User: The target is a bacterial ester cyclase: MSADDNKALVRRYIQEVWDKKNSAACDEFLASNNQRHLSPNATPLNREGQKQRLAGIRSAFPDISLTLEEIIAEGDRVAFRSTIRGTHQKIFLGIAPTGRQVTVSLLDIVRVENSRFVEHWGGPDFLDWLRQLGAVVSASQE

The starting design is a 77-residue minibinder: DELRVKIIEQEGNDYYVLIREGDDVTEARIRVYGDPKRVEIDGTEYYVTAYQDKDDLFFIFSNPEDKELYVVVVPLR

The two are predicted to dock like this:
Amino acid sequence: MSADDNKALVRRYIQEVWDKKNSAACDEFLASNNQRHLSPNATPLNREGQKQRLAGIRSAFPDISLTLEEIIAEGDRVAFRSTIRGTHQKIFLGIAPTGRQVTVSLLDIVRVENSRFVEHWGGPDFLDWLRQLGAVVSASQE
Amino acid sequence: DELRVKIIEQEGNDYYVLIREGDDVTEARIRVYGDPKRVEIDGTEYYVTAYQDKDDLFFIFSNPEDKELYVVVVPLR
């Protein structure tokens, strides 16, 4: 697929999953064995794991929305910068609802095969997200 | 006193940690992206979750009784 085709796939993914608030649409865009690398030392999430992650986020932030800010592609890879916005209304990662509004930057790279995502790196600026929820942040020292 | 976390051992998404607050220390097994784990330290009960972002592990401590939220960042490298 061309780089333009791969960018179009990412735009449709955002439209169907985020704009239409339909996590089940992930079945159309993610390979079943998609590998979402959230950390170098942890088992990547497959499609079902990613769907569960998105469902948890949507449950906690029912009004969540994603704005695509920039998108570039080369070969089988697409990099995109996005902004999510939402209001914390239900439990999120063990955190009781705060009622706070968040605006969080994301950077993502996906690898595309056969018109589906097969690998995914990056995500939200998670520390900033937690700080916007009112977290007091420290670094642990030995 | 500030919450501190030291990683003792990792097995997949499970992290065995020492949690310290002042002179009080407790051990816990925290699964990254898992359900909250109840941990009591110095008479305070926290719900603890972990989330990894890039090369950092974030331990999220919430105390709903006092409406407190603490995040301890532990680099993995």

Where do they meet?

Reply: Binder strands 5 to 7 cover a hydrophobic target patch formed by loop residues L93 and I95 and helical F126 and L130. Strand 7 also pairs with the target's backbone from V136 to S140, and target L38, S39 and R53 flank the patch. All structures and binding outcomes here are computational estimates, and none has been measured.

User: Each round mutates the best design so far and is compared with it. True or false: Y33V with D53I would cost the binder some binding.

Reply: True, predicted binding drops, so neither is kept. Binder Y33, in a loop, rests against target L38, which the shorter valine no longer reliably reaches. On strand 5, isoleucine keeps aspartate's contact with target F126. The lost aromatic contact is a plausible cause.

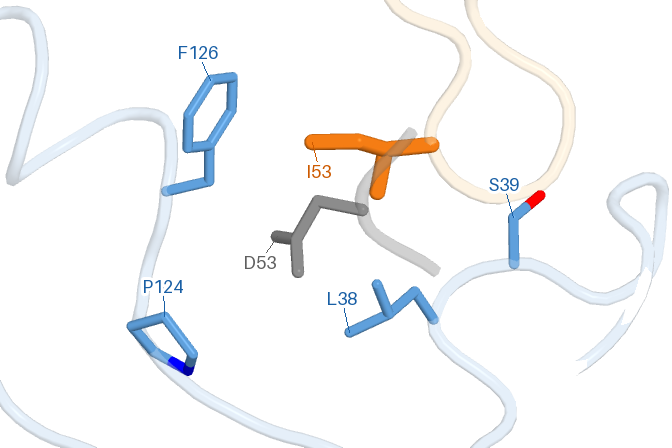
D53I near target L38 and F126, with the old side chain gray, the new one orange and target residues blue. Each close-up shows one of several predicted models, with close polar atoms joined by dashes; only those that persist from model to model count as bonds in the text.

User: Do E2Q, N13L, L69R and V71L strengthen or weaken the complex?

Reply: They are predicted to weaken it greatly, leaving no reliable binding arrangement. Binder loop residues E2 and N13 lie by target S138 and T43. On strand 7, L69 nestles against target I95, L133 and A135, and V71 against L130 and A135. Arginine's charge probably suits that greasy spot poorly, though any of the four could contribute.

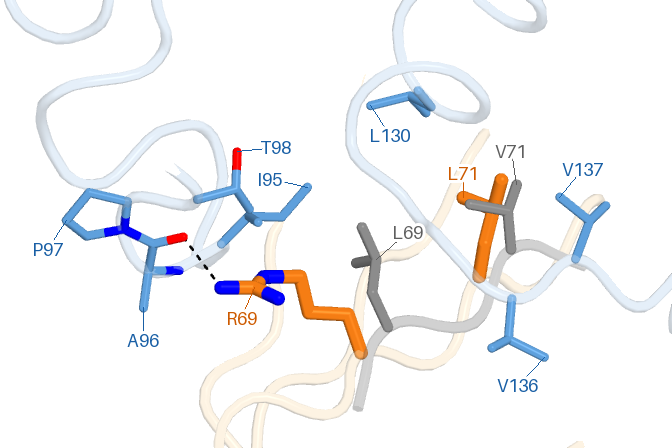
V71L and L69R near target I95, L130 and V136.

User: Sort E2Y with P36R into one of three bins: stronger binder, weaker binder or no change.

Reply: Weaker, by prediction. These binder loop positions lose most of their contact with target S138 and G94, respectively. Binder S62 also loses its hydrogen bond to G94, and I60 its contact with target L130, suggesting a looser fit.

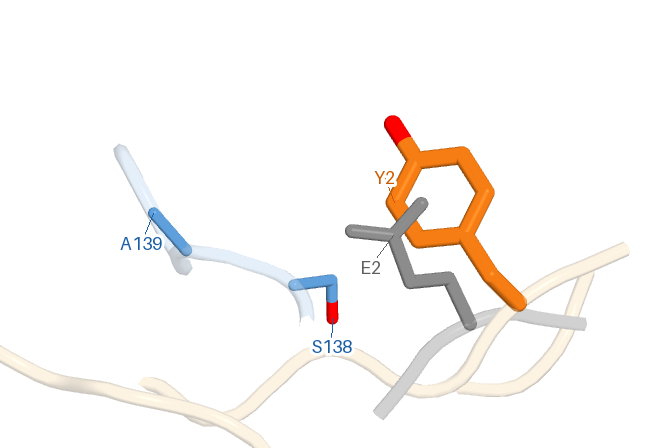
E2Y beside target S138 and A139.

User: I need a binder at least as good as the best design so far. Does R4N with S62P clear that bar?

Reply: No, it is predicted to fall far short, with no dependable placement. Binder R4, on strand 1, only grazes target S140, but S62, on strand 6, hydrogen-bonds to the backbone of target G94. Proline lacks both the hydroxyl and a backbone NH, and may distort the strand.

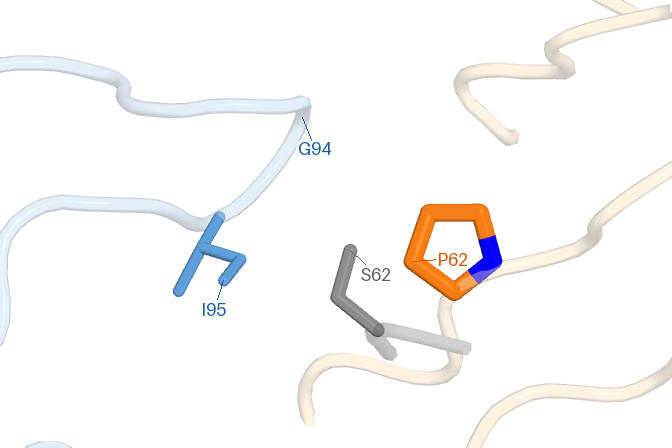
S62P, overlaid on the earlier design's pose, near target G94 and I95.

User: What are K54I and V73N likely to do to binding?

Reply: Likely nothing, so the starting design stays. Binder loop position 54 only skims target P40 either way. Strand 7's position 73 bonds to target S138 and S140 through its backbone, which asparagine preserves. Some packing against target F126 and A135 disappears without evident cost.

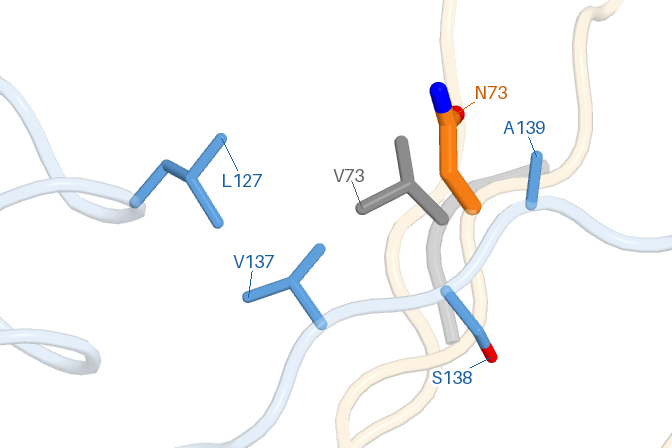
V73N beside target V137, S138 and A139.

User: True or false: R4K with Y51E would cost some binding.

Reply: False, predicted binding improves, and both carry forward. On strand 5, glutamate replaces tyrosine's hydrogen bond to target R53 with a salt bridge, while still lying against target L93 and F126. Lysine, like arginine, hardly meets target S140, so the charge pairing is the likelier explanation.

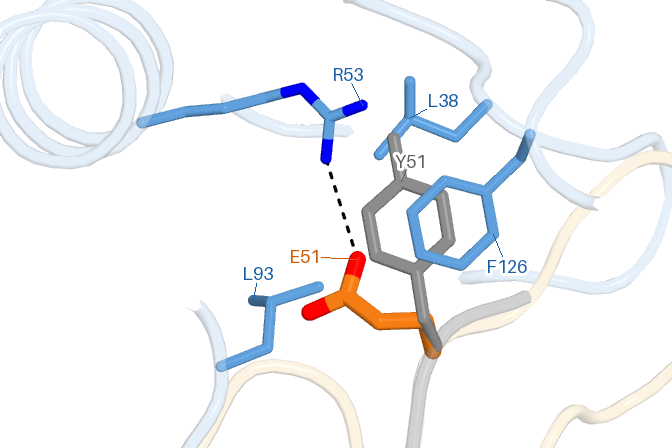
Y51E among target R53, L93 and F126.

User: Do S62Q and Y70H strengthen or weaken the complex?

Reply: They weaken it in the prediction. The longer glutamine trades serine's bond to target G94 for one to A96 and leans on target I95. On strand 7, the smaller, more polar histidine gives up most of tyrosine's contact with target V136. Either change could outweigh the new contacts.

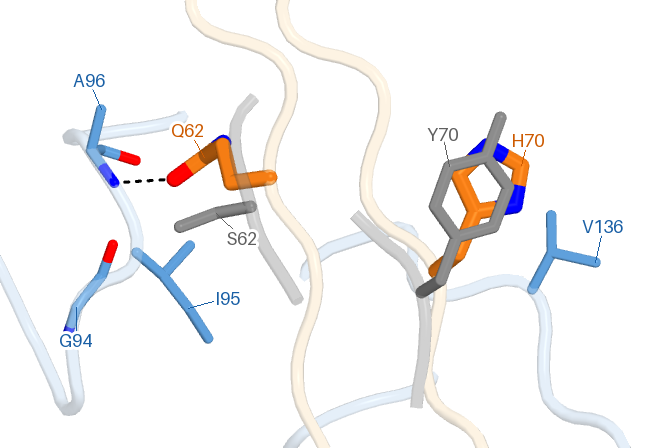
S62Q and Y70H near target G94, A96 and V136.

User: Stronger, weaker or no change: E2T with L69K?

Reply: Much weaker, as modelled, with no trustworthy complex. Binder E2 had been hydrogen-bonding to target S138, and lysine puts a charge where leucine met target I95, L133 and A135. Like round 2, this suggests position 69 needs a hydrophobic residue, although both rounds also changed E2.

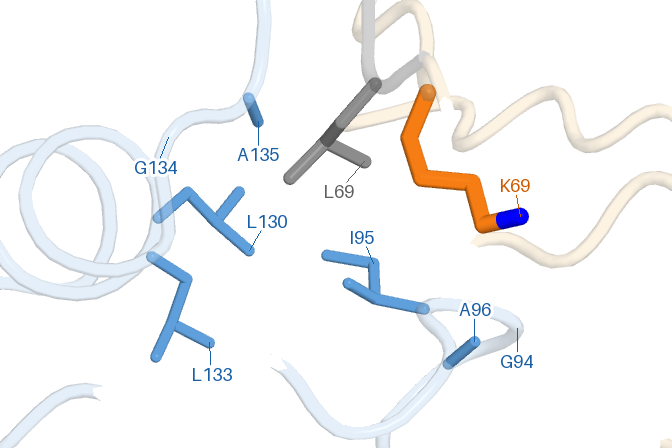
L69K among target I95, L133 and A135.

User: Does the variant with R20M, I60V, V72I and V73I at least match the best design so far?

Reply: No, its predicted binding falls short. On strand 2, neutral methionine loses arginine's salt bridge to target E142. On strand 6, the smaller valine keeps target I95 but loses L93 and L130. Strand 7's new isoleucines retain their target contacts, with I73 adding V137, apparently too little to compensate.

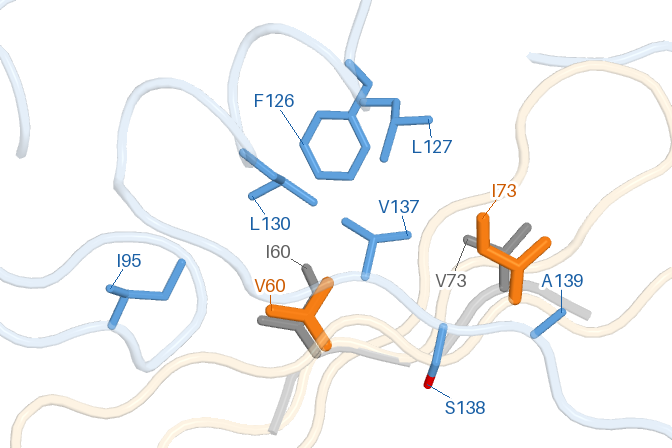
V73I and I60V near target I95, L130 and V137.

User: What are Q52T and D53Y likely to do?

Reply: Likely enhance binding, and both are kept. On strand 5, threonine retains target A42 but lets go of S39. Tyrosine spreads across target D125 and F126 and hydrogen-bonds to the F126 backbone. Removing a negative charge near D125 may also help.

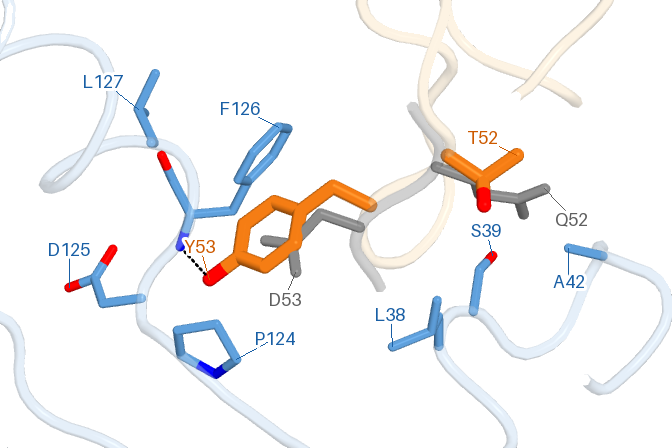
D53Y and Q52T near target A42, D125 and F126.

User: True or false: E45D with F58Y would cost some binding.

Reply: False, the model shows a gain, and both carry forward. Strand 5's position 45 has no lasting target contact either way. On strand 6, tyrosine covers target F126, L127 and L130 just as phenylalanine did. The contacts don't explain the improvement.

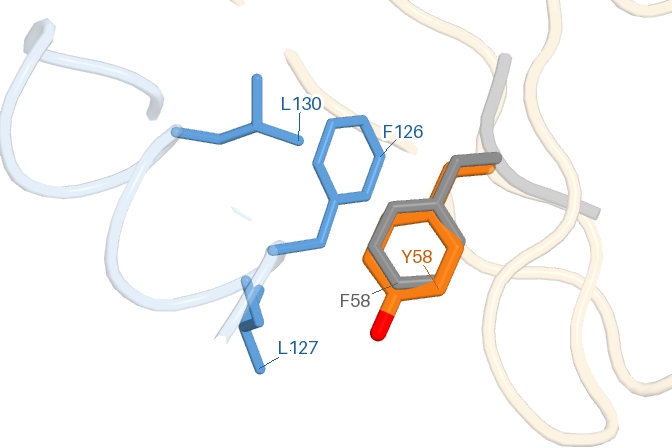
F58Y against target F126, L127 and L130.

User: Do N13D and T49V strengthen or weaken the complex?

Reply: The prediction is that they weaken it. On strand 5, valine keeps threonine's packing against target L93 but has no hydroxyl to bond to its backbone, a possible reason. The loop aspartate merely brushes target T43, and added contacts with target L38 and G94 don't rescue the pair.

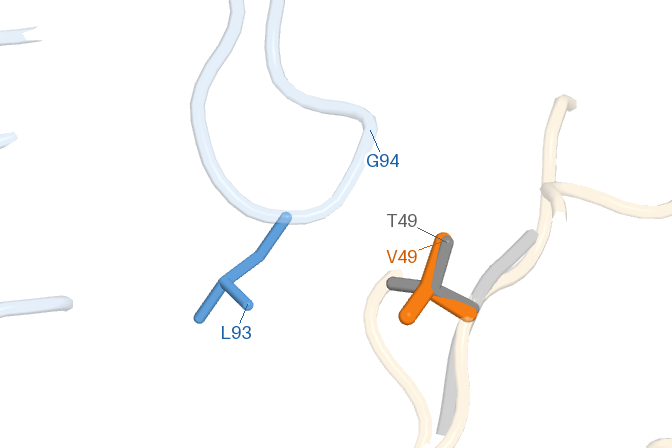
T49V beside target L93 and G94.

User: Which bin for T52V, Y53H, K54G and V74I: stronger, weaker or no change?

Reply: Stronger, as computed, and all four are kept. Valine settles against target S39. Binder H53 gives up tyrosine's backbone bond but keeps target F126, adds L38 and hydrogen-bonds to target R53. Glycine swaps a bond to target N41 for backbone pairing with L38, perhaps helped by its flexibility. Binder I74, on strand 7, stays marginal near target S140. No single mutation can take the credit.

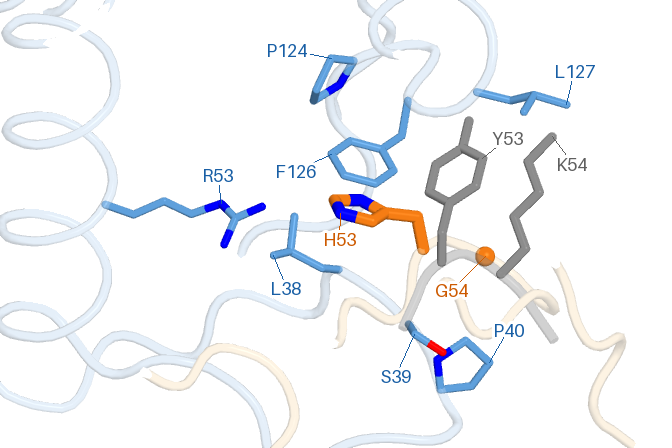
Y53H and K54G near target L38, S39, R53 and F126.

User: Is Y33N with I60A at least as good as the best design so far?

Reply: No, it is expected to bind far worse, and no convincing pose emerges. Binder Y33 was covering target L38, A42 and L45, and I60 was covering L93, I95, F126 and L130. Smaller replacements probably leave both hydrophobic surfaces unfilled, echoing rounds 1 and 9.

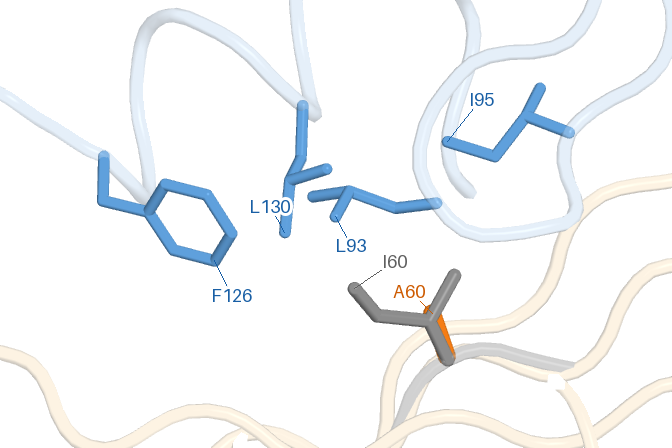
I60A, overlaid on the earlier design's pose, near target L93, I95, F126 and L130.

User: What are T49V and D55H likely to do?

Reply: Likely nothing, and neither is kept. Valine again loses the bond to target L93, while the loop histidine rests against target P40, which aspartate only skimmed. Either that offsets the loss, or the bond matters less than round 12 suggested.

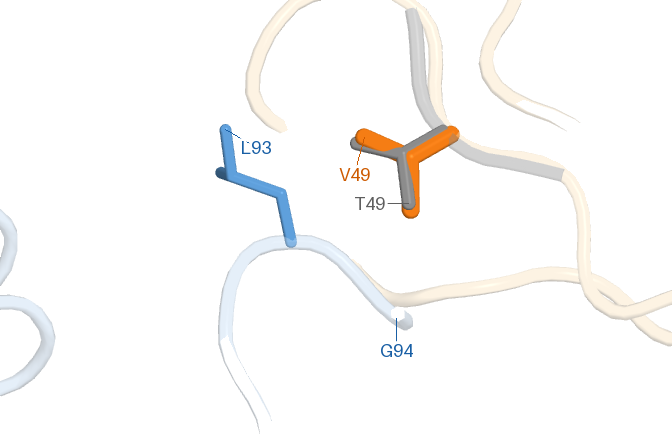
T49V next to target L93 and G94.

User: True or false: E51Y with Y58S would cost some binding.

Reply: True, the predicted loss is large. Tyrosine turns the salt bridge with target R53 back into a hydrogen bond, and little serine scarcely reaches target F126 and L127 and misses L130. Binder H53 also loses target L38 and R53. Both charge pairing and aromatic cover probably matter.

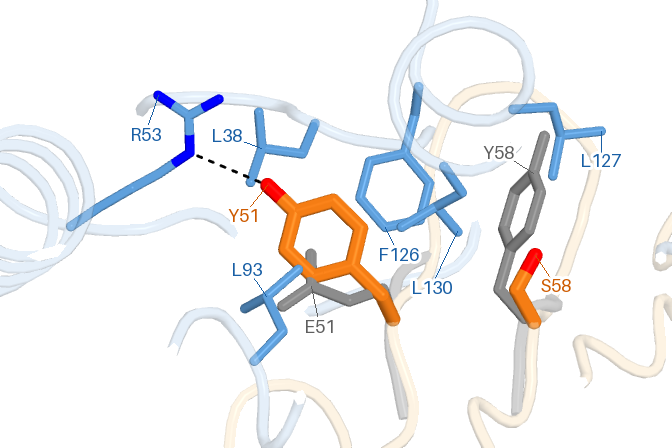
E51Y and Y58S near target R53, F126, L127 and L130.

User: Do Q10R and N13D strengthen or weaken the complex?

Reply: They are predicted to strengthen it, and both carry forward. From strand 1, the longer arginine hydrogen-bonds to the backbone of target N41, which glutamine hardly reached. Aspartate keeps asparagine's bond to the target T43 backbone and also engages its side chain. N13D appeared in round 12's weaker variant too, so its value may depend on context.

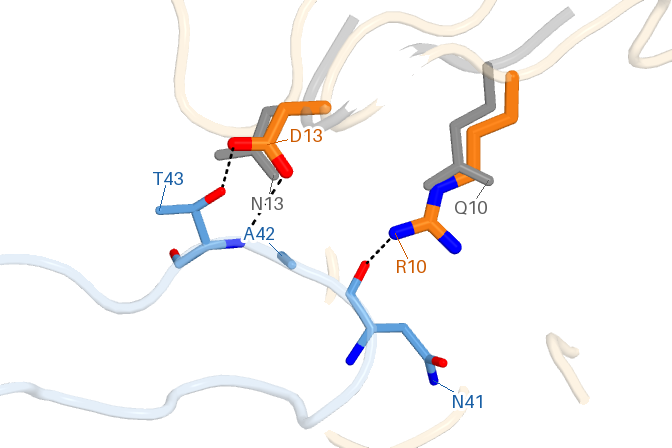
N13D and Q10R beside target N41, A42 and T43.

User: Sort T49V with S62Q: stronger, weaker or no change?

Reply: Weaker, in the model. Valine drops the bond to target L93, and glutamine bonds to target A96 alone, where serine now reaches G94 too. Binder P36 and I60 also slip off target G94 and L93, so the hold on this loop seems to loosen.

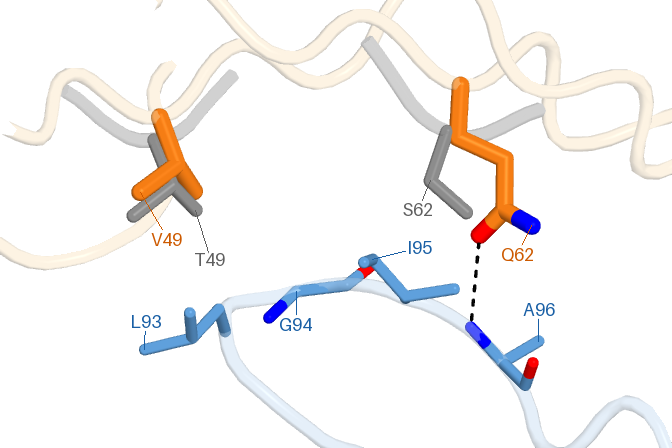
S62Q and T49V along target L93 to A96.

User: Does T26V with Y70F do at least as well as the best design so far?

Reply: Yes, it roughly matches it in predicted binding, without replacing it. Strand 3's position 26 stays clear of the target. Phenylalanine lies against target V136 as tyrosine did, suggesting the hydroxyl is dispensable.

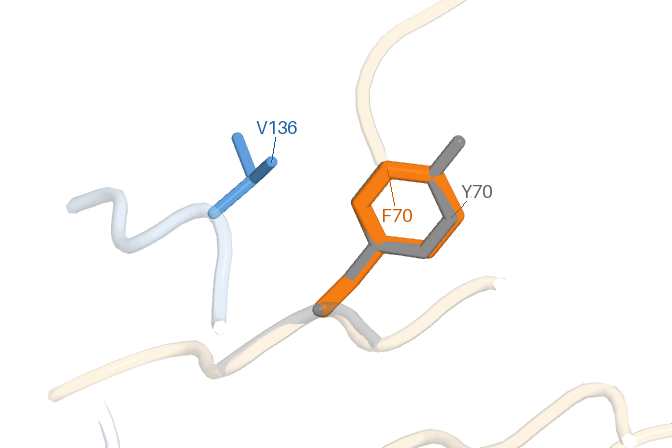
Y70F against target V136.

User: Which design is best overall?

Reply: The one from round 17, predicted to bind far better than the start. It carries R4K, Q10R, N13D, E45D, Y51E, Q52V, D53H, K54G, F58Y and V74I: DELKVKIIEREGDDYYVLIREGDDVTEARIRVYGDPKRVEIDGTDYYVTAEVHGDDLYFIFSNPEDKELYVVVIPLR

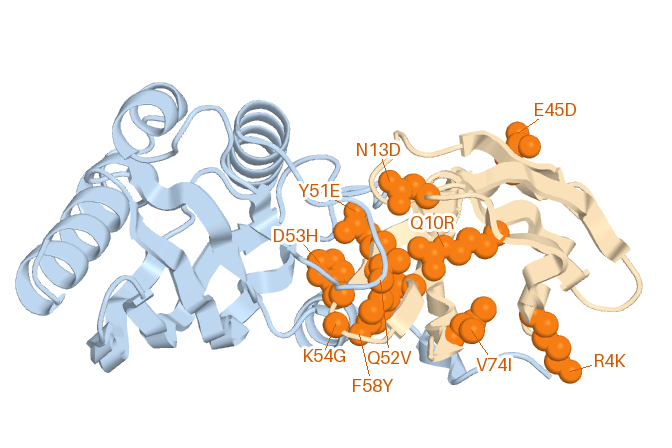
The whole final complex, target pale blue and binder pale orange, with side chains that differ from the start as orange spheres.

User: What does this target want from a binder?

Reply: Every round combined mutations, so individual preferences are inferences. The predictions favor covering the target's hydrophobic patch with an aromatic at binder position 58, isoleucine at 60 and leucine at 69. Strand 7 should pair with target V136 to S140, with valine at 71 and tyrosine or phenylalanine at 70.

Around that core, they favor binder E51 and H53 facing target R53, Y33 and G54 by target L38, and R20 opposite target E142. Small hydroxyl side chains at binder 49 and 62 suit the backbone of target L93 to A96, while binder R10 and D13 bond to target N41 and T43.

They disfavor shrinking binder 33, 58 or 60, a positive charge at 69, and proline or glutamine at 62.